Nanobody substitutions against a sigma-70 family RNA polymerase sigma factor

The target, a sigma-70 family RNA polymerase sigma factor from Pseudomonadota: ADEQSRGAVVAAIAGLPERLQMVIQLYFVEELNLAEIAEVLSVSVPRVHQLKAQALDKLRAALGDEFDVL

The starting nanobody binder, numbered sequentially like the target: QVQLQESGGGLVQAGDSLRLSCAASGRSISSYSMGWFRQAPGKEREFVAASARRTYYADSVKGRFTISRNNAKNTVYLQMNSLKPEDTAVYYCVAIRDDDDDDDVDSPGSEYWGQGTQVTVSS

Predicted complex (target, then binder):
């Protein structure tokens, strides 16, 4: 169950547009704050908020019930 | 449009150092956030380092890797010291500059990637 759920999450992340994948990596894996992410991605802080929200929305849509397993 | 070419990869032993180079053409890197990502077999591409106003590093490489630039040579470097087998991956250089007029995440972004250079660290 955990192995299958982890595979689905990885696949869903890989299906995101590259900018959204970078946001997910920087925010959740590297734990950068939004100002740091804004510097790395060369965007404004409000833009990072928008990108993070879009990434989570797309992941929720792709994972459905499996999103809650996270 | 910027084109990136990585070089400097190879096979080394644990504890060795390597310096990767990323030569850019087409545009000056001074206007870009420059970074390195890596991808090991069977894993997602992961962040390694970025040079923007400041430098940023993944926790797994802090204190061992250093990103730097030479704007006159239009080149970005990744100095990799104290290499571990876990550092084995294809290393990709990336140049990032957001297009202020494009806020559509589904269109091609403002990031440009090199072809990658293989680093293999044997134990």
């Amino acid at each position: 169950a955990d192995e299958q759920s982890r595979g689905a999450v990885v696949a869903a992340i890989a299906g995101l547009p590259e900018r959204l994948q970078m946001v997910i990596q920087l925010y959740f894996v590297e734990e950068l704050n939004l100002a740091e992410i804004a510097e790395v991605l060369s965007v404004s802080v409000p833009r990072v908020h928008q990108l993070k929200a879009q990434a989570l929305d797309k992941l929720r849509a792709a994972l459905g019930d499996e999103f809650d397993v996270l | 449009q910027v084109q990136l070419q990585e070089s400097g990869g190879g096979l080394v032993q644990a504890g060795d150092s390597l310096r990767l180079s990323c030569a850019a053409s087409g545009r000056s890197i001074s206007s870009y956030s420059m970074g390195w990502f890596r991808q090991a077999p069977g894993k997602e591409r992961e962040f390694v380092a970025a040079s923007a106003r400041r430098t940023y590093y993944a926790d797994s490489v802090k204190g061992r890797f250093t990103i730097s630039r030479n704007n006159a040579k239009n080149t970005v470097y990744l100095q990799m010291n104290s290499l571990k087998p876990e550092d084995t991956a294809v290393y990709y250089c990336v140049a990032i500059r957001d297009d202020d007029d494009d806020d559509d995440v589904d269109s091609p972004g403002s990031e440009y990637w090199g072809q990658g250079t293989q680093v293999t660290v044997s134990s």

All structures and changes in binding described here come from prediction, not measurement.

If you tried A52V+D98P+S107D in the binder, what predicted outcome would you anticipate? Its Ala52 rests against target Glu39, Asp98 meets target Val43, and Ser107 grazes target Arg19. The prediction is a large decline. No reliable complex emerges, so the responsible substitution cannot be identified, and the starting design remains the incumbent.

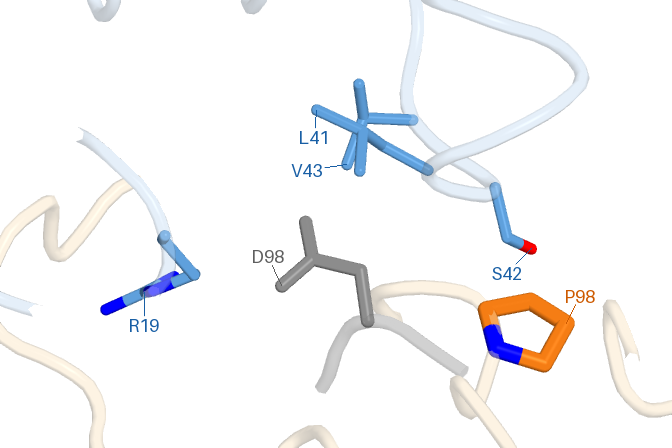
D98P laid onto the earlier pose near target Arg19, Leu41, Ser42 and Val43, with the old side chain gray, the new one orange and target residues blue. Each close-up shows one of several predicted models, with close polar atoms joined by dashes; only those that persist from model to model count as bonds in the text.

Does Y56R+R97Y+S107Y leave predicted binding intact? The binder's Tyr56 lies against target Glu36, Glu39 and Val40 and hydrogen-bonds to Glu39, while Arg97 and Ser107 skim target Ser42 and Arg19. No, it impairs it severely. The binder's placement becomes uncertain. Arginine might seem suited to glutamates, but losing the ring against Val40 could outweigh any attraction.

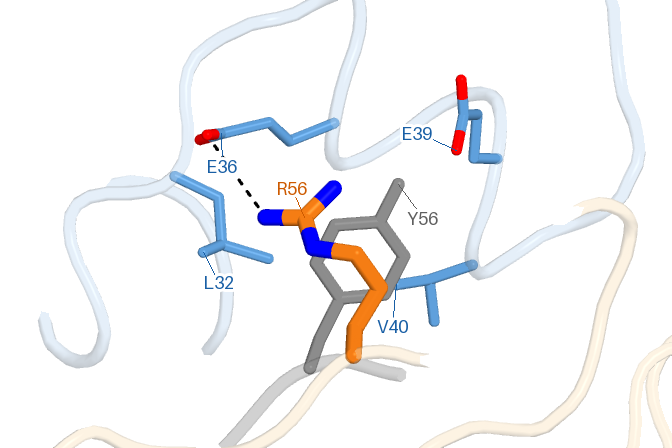
Y56R beside target Leu32, Glu36, Glu39 and Val40.

Is Y56D+D106Q+E111L bad news for predicted binding? Besides Tyr56, it replaces binder Asp106, which has no lasting contact, and Glu111, which sits near the like-charged target Glu18. Yes, very bad news. No dependable pose is found. An aspartate facing target Glu36 and Glu39 is a plausible culprit, though it is not tested alone.

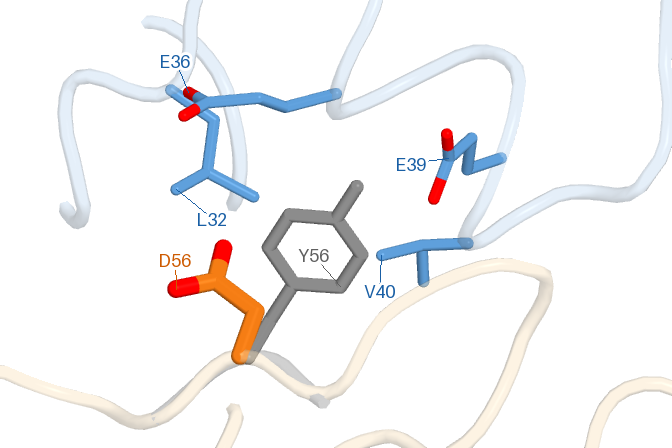
Y56D laid onto the earlier pose near target Leu32, Glu36, Glu39 and Val40.

What would you expect from D106Q alone, replacing that unengaged CDR3 aspartate? Predicted binding improves, and this variant becomes the incumbent. Gln106 settles against target Pro17, and binder Arg53 gains a salt bridge to target Glu39. A longer, neutral side chain probably reaches and suits the nonpolar proline ring better.

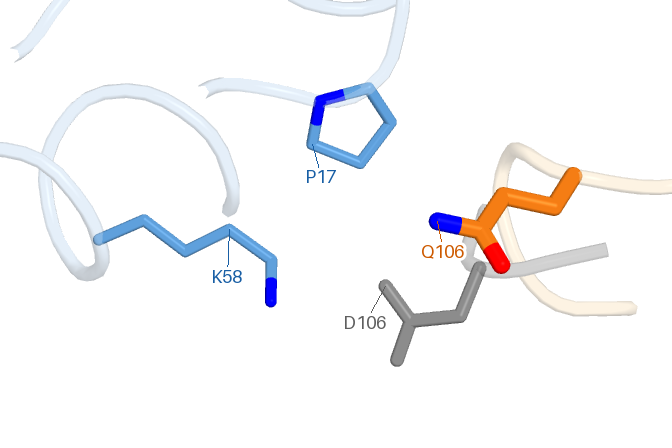
D106Q with target Pro17 and Lys58.

Does predicted binding survive V105I+Q106N+S107G? Binder Val105 touches target Pro17 and Leu20, Gln106 touches Pro17, and Ser107 now has no regular partner. It is impaired. Ile105 keeps only Leu20, Asn106 hardly reaches Pro17, Gly107 stays unengaged, and binder Trp113 loses target Met22. The thinner nonpolar packing may explain the decline.

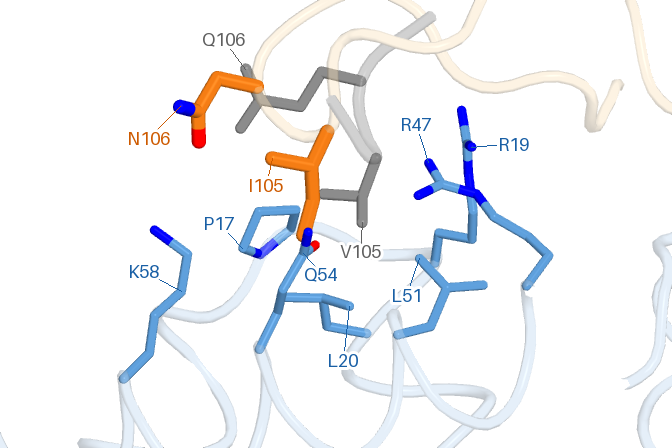
V105I and Q106N near target Pro17, Leu20, Gln54 and Lys58.

Would S33K+A50N+D104Y be bad news? Binder Ser33 hydrogen-bonds to the backbone of target Val40, Ala50 sits against that valine, and Asp104 brushes target Arg47. Yes, predicted binding falls sharply. The complex cannot be modelled with confidence. Larger residues at 33 and 50 may crowd Val40, although the tyrosine could also contribute.

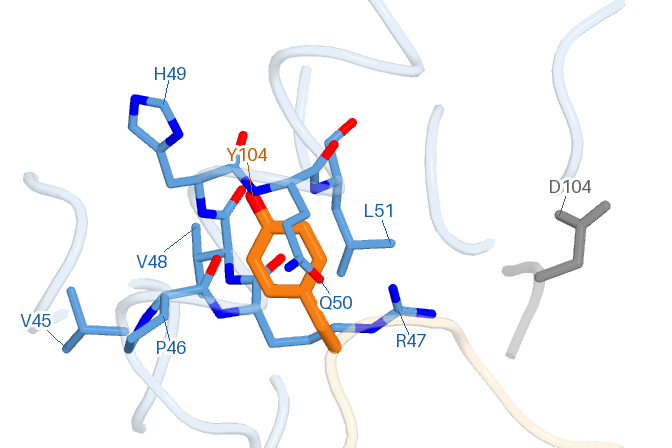
D104Y laid onto the earlier pose beside target residues Val45 through Leu51.

What outcome would you anticipate for Y56F+R97Y+D103E? Binder Tyr56 still hydrogen-bonds to target Glu39, while Arg97 and Asp103 lightly touch target Ser42 and Arg47. A predicted decline. Phe56 preserves the ring's packing but lacks the hydrogen bond, Tyr97 grazes target Arg19, and Glu103 makes a backbone hydrogen bond with Arg47. Binder Arg54 gains contact with Glu39, but Arg53 loses its salt bridge there. Weaker polar pairing with Glu39 is a likely cost.

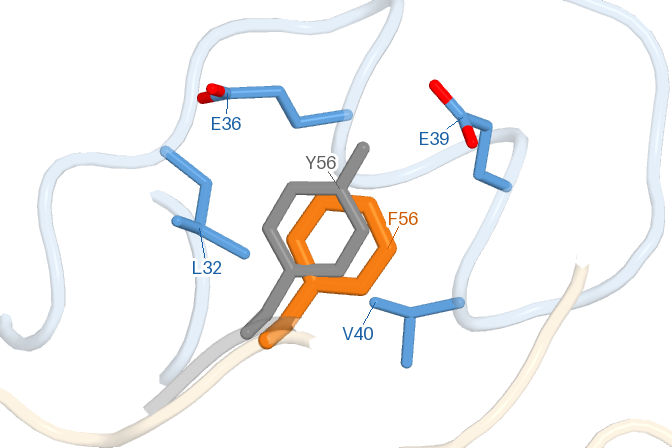
Y56F with target Leu32, Glu36, Glu39 and Val40.

Does R53F+I96S+V105M leave binding intact? Binder Arg53 forms that salt bridge, Ile96 leans on target Leu41, and Val105 meets target Pro17 and Leu20. No, the predicted loss is large. No trustworthy arrangement results. Giving up a charge pair and a hydrophobic side chain together may be too much.

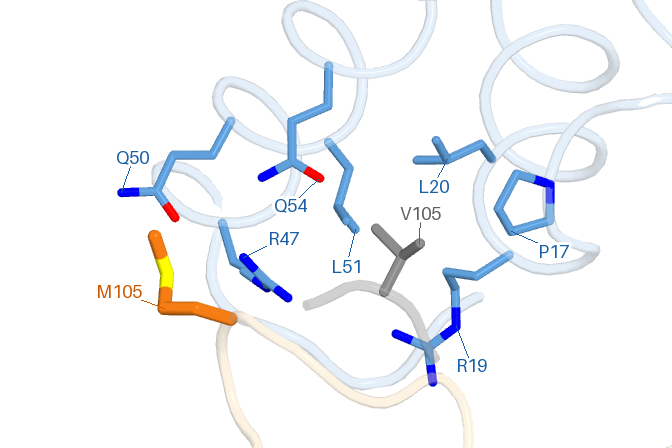
V105M laid onto the earlier pose near target Pro17, Leu20, Leu51 and Gln54.

Is Q106N on its own bad news, given that binder Gln106 rests on target Pro17? Yes, predicted binding worsens. Asn106 only skims Pro17 and target Lys58. Binder Asp102 gains a backbone hydrogen bond with target Arg47, but Trp113 again loses target Met22. In this setting, the shorter amide seems to lack the reach for Pro17.

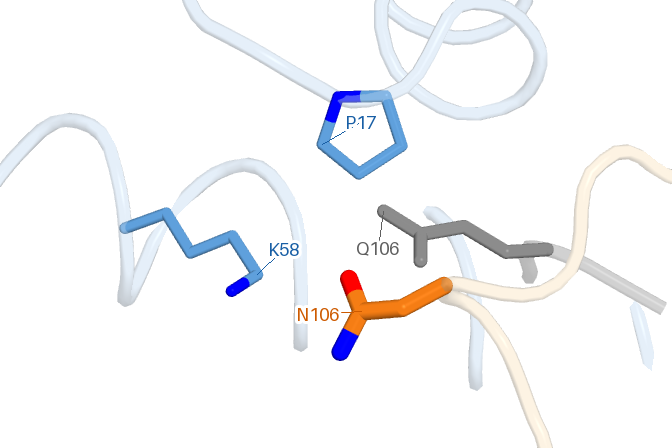
Q106N with target Pro17 and Lys58.

If you tried A58V+D102E+D103V, what would you expect? Binder Ala58 brushes target Glu30, Asp102 brushes target Arg47 and Gln50, and Asp103 brushes Arg47. A steep predicted decline. The binder has no convincing placement. Removing an acid near Arg47 could matter, but such faint contacts do not explain the size of the loss.

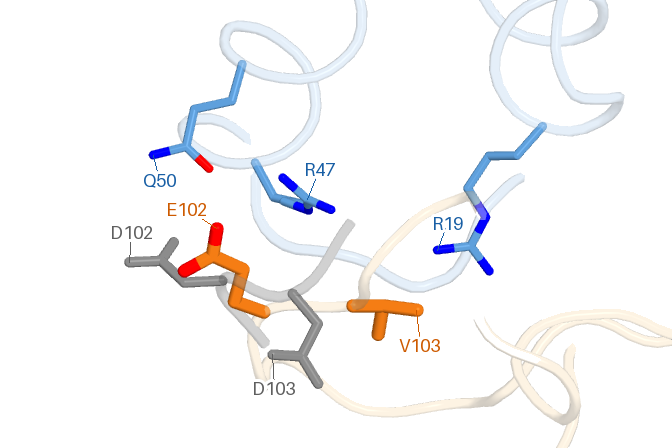
D102E and D103V near target Arg19, Arg47 and Gln50.

Does V105I+Q106N+E111L preserve predicted binding? Binder Val105 and Gln106 share target Pro17, Val105 also meets target Leu20, and Glu111 lies close to target Glu18. Yes, and it improves it, making this the incumbent. Ile105 contacts target Leu20, Gln54 and Lys58, Asn106 grazes Pro17 and Lys58, and Leu111 lies against Glu18 and target Met22. Trading charge repulsion for nonpolar packing at 111 is an appealing explanation, since the other two substitutions fared poorly alongside S107G. However, E111L is never isolated, and it did not rescue the Y56D variant.

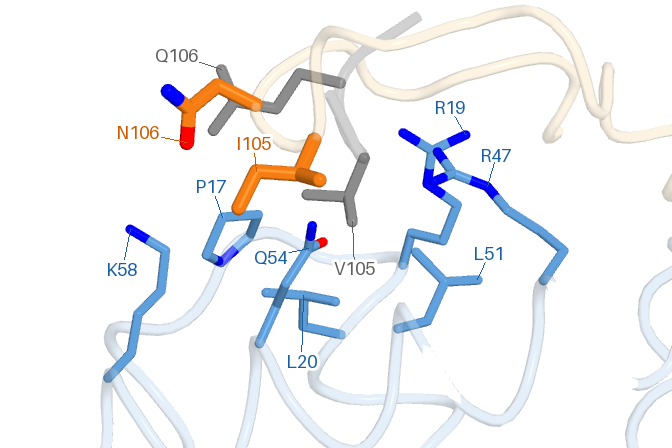
V105I and Q106N among target Pro17, Leu20, Gln54 and Lys58.

Is D98K+D99P+S107G bad news? Binder Asp98 touches target Val43, while Asp99 and Ser107 have no consistent partners. Yes, predicted binding drops. Lys98 lies against target Ser42, Pro99 meets target Arg19 and Val43, and Gly107 remains free. Binder Ser33 adds a hydrogen bond to the target Glu39 backbone, and Ile96 reaches target Met22. These gains do not explain a decline, but lysine may be unwelcome near the target's arginines.

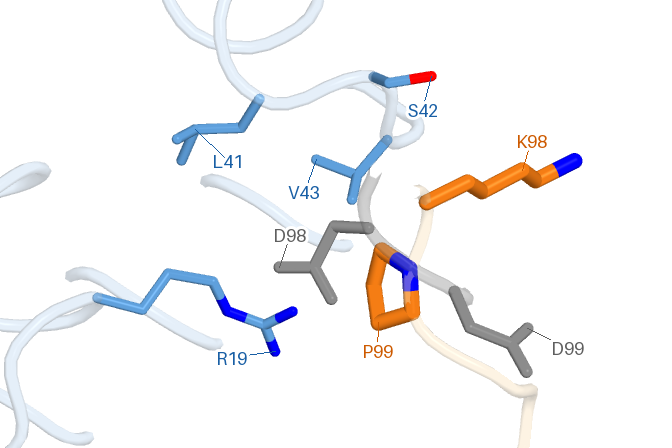
D98K and D99P with target Arg19, Leu41, Ser42 and Val43.

What would you anticipate from D99P+S107G+S110N, which replaces three binder residues without lasting target contacts? A predicted improvement, and a new incumbent. Pro99 rests on target Val43, Gly107 grazes target Arg19, and Asn110 makes no regular contact. Binder Asp98 gains a backbone hydrogen bond with target Ser42, and Asp103 forms a salt bridge with Arg19. Against that, binder Leu111 loses target Glu18 and Asp59 approaches the like-charged target Glu30. Proline may help shape CDR3, though the credit belongs to the set. The contrast with the previous variant suggests that Lys98 hurts, Asn110 helps, or both.

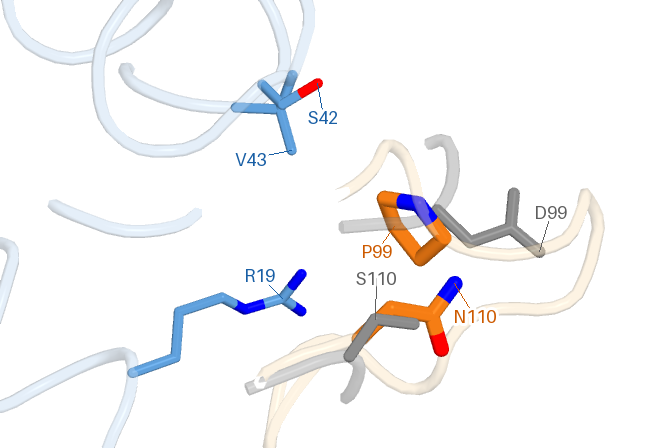
D99P and S110N, shown with target Arg19, Ser42 and Val43.

Does A50P+D98E+G107P leave binding intact? Binder Ala50 adjoins target Val40, Asp98 has its backbone hydrogen bond with target Ser42, and Gly107 skims target Arg19. No, predicted binding suffers badly. The pose becomes unreliable. The prolines may distort the strand entering CDR2 and restrict CDR3, so the glutamate's own effect is unknown.

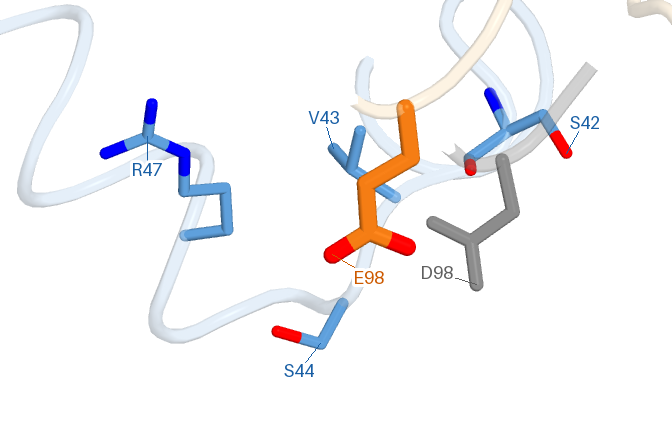
D98E near target Ser42, Val43, Ser44 and Arg47.

Would S33P+P99F+I105P be bad news? Binder Ser33 bonds to the target Val40 backbone, Pro99 touches target Val43, and Ile105 now nestles against target Arg47, Gln50, Leu51 and Gln54. Yes, the prediction is much worse. Pro33 touches Val40 and target Ser42 without the hydrogen bond. Phe99 spreads across target Arg19, Leu41, Val43 and Leu51, but Pro105 makes only glancing contacts, and binder Asp103 loses a salt bridge to Arg47. The new aromatic packing apparently cannot repay these losses.

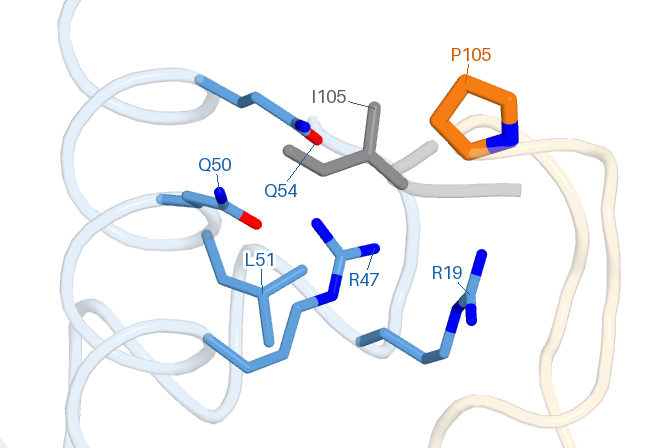
I105P near target Arg19, Arg47, Gln50, Leu51 and Gln54.

What outcome would you expect for R97E+D98K+I105V? Binder Arg97 grazes target Ser42, Asp98 hydrogen-bonds with it, and Ile105 lies along the target helix around Leu51. A predicted decline. Glu97 brushes target Leu41, Lys98 touches Ser42, and Val105 has no lasting contact. Although binder Ser33 gains hydrogen bonds, Asp103 loses its salt bridges to target Arg19 and Arg47, and Asn106 loses its hydrogen bond to target Gln54. This stretch of CDR3 appears to loosen, perhaps through the smaller valine or the reversed charges.

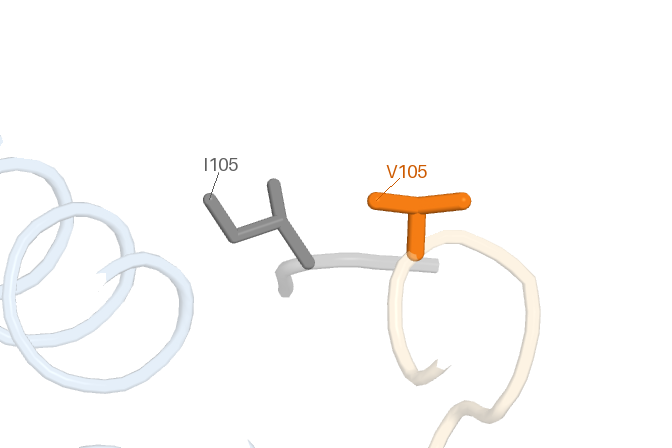
I105V, with the old binder laid onto the new pose and no target residue near enough to draw.

Does D98N leave predicted binding intact, given binder Asp98's backbone hydrogen bond with target Ser42? Yes, essentially untouched, so the incumbent stays. Asn98 hydrogen-bonds with Ser42 and the target Leu41 backbone and touches target Val43. Other hydrogen bonds come and go, and binder Pro99 loses Val43. The exchanges seem to cancel, suggesting that position 98 does not need a negative charge.

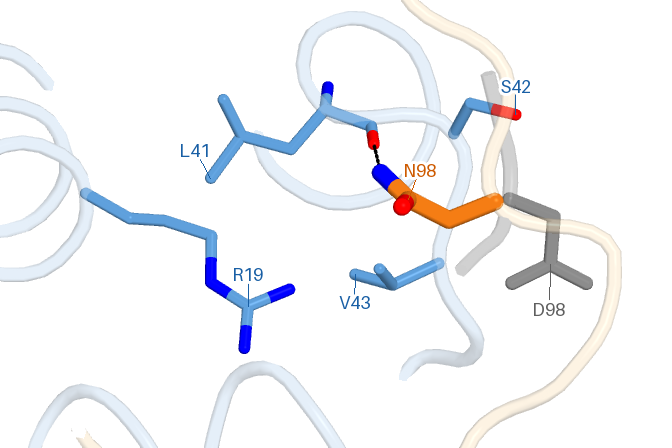
D98N with target Arg19, Leu41, Ser42 and Val43.

Is I96S+P99D+G109S bad news? Binder Ile96 and Pro99 rest on target Leu41 and Val43, and Gly109 skims target Arg19. Yes, predicted binding falls a long way. Ser96 still touches Leu41 and bonds to its backbone, Asp99 is unengaged, and Ser109 grazes target Glu18. Binder Asp103 loses its salt bridge to Arg19 and its backbone hydrogen bond with target Arg47. New hydrogen bonds seem a poor substitute for nonpolar bulk and charge pairing here.

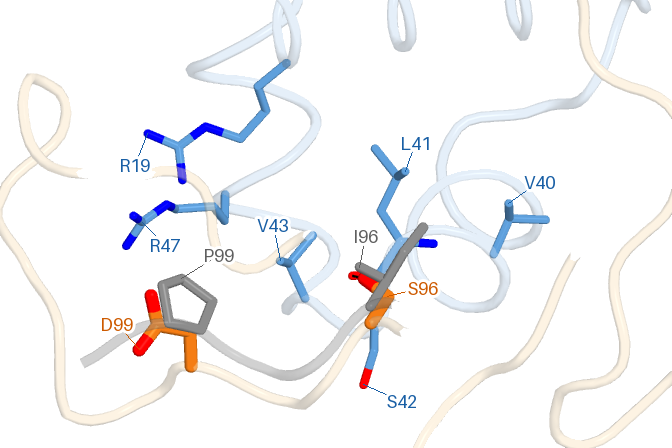
I96S and P99D near target Arg19, Leu41, Val43 and Arg47.

If you tried S33P+Y56M+I96L, what would you anticipate? Binder Ser33 bonds to the target Val40 backbone, Ile96 touches target Leu41, and Tyr56 covers target Leu32, Glu36, Glu39 and Val40 while hydrogen-bonding to Glu39. A large predicted decline. No credible complex is obtained. Both hydroxyl groups and the aromatic ring disappear, which probably undermines the hold around Glu39 and Val40.

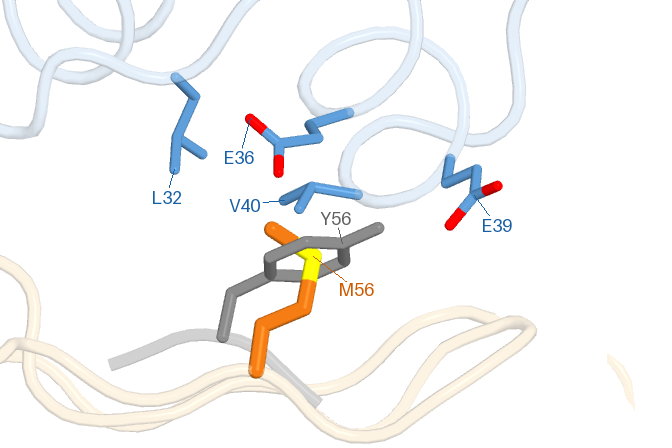
Y56M beside target Leu32, Glu36, Glu39 and Val40.

The best design overall carries D99P+V105I+D106N+S107G+S110N+E111L relative to the start, with position 106 changed by way of glutamine. It is predicted to bind far better than the starting nanobody, and its modelled interface is moderately confident.

Its sequence: QVQLQESGGGLVQAGDSLRLSCAASGRSISSYSMGWFRQAPGKEREFVAASARRTYYADSVKGRFTISRNNAKNTVYLQMNSLKPEDTAVYYCVAIRDPDDDDDINGPGNLYWGQGTQVTVSS

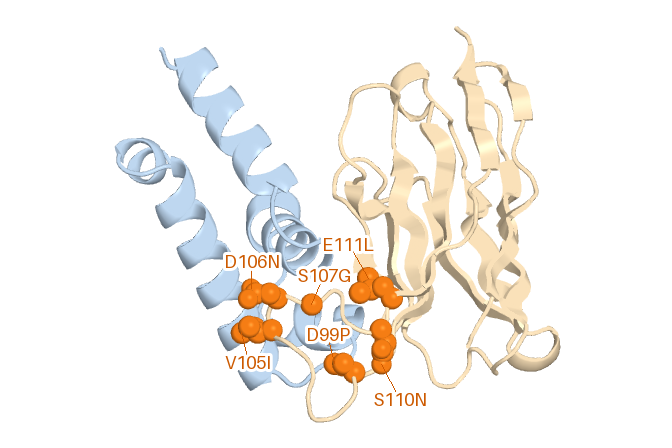
The whole final complex, with the target pale blue, the binder pale orange and side chains that differ from the start as orange spheres.

Around target Glu39 and Val40, the predictions favor keeping binder Tyr56 for its ring and hydroxyl, Ser33 for its bond to the target backbone, and small alanines at 50 and 52. Near target Glu18, Met22 and Leu26, they favor the retained framework residues Phe37, Arg45, Phe47 and Trp113, joined by a neutral, nonpolar leucine at 111.

In CDR3, the favored pattern is Ile96 against target Leu41, aspartate or asparagine at 98 beside target Ser42, Pro99 against target Val43, and an acidic Asp103 pairing with target Arg19 and Arg47. Ile105 and Asn106 work together along the target helix bearing Gln54, although glutamine does better at 106 in the earlier setting.

The predictions disfavor variants that replace Tyr56, put lysine at 98, make 96 polar, or introduce proline at 33, 50, 98, 105 or 107. Most of this evidence comes from combined substitutions, so it supports the overall pattern more firmly than any single rule.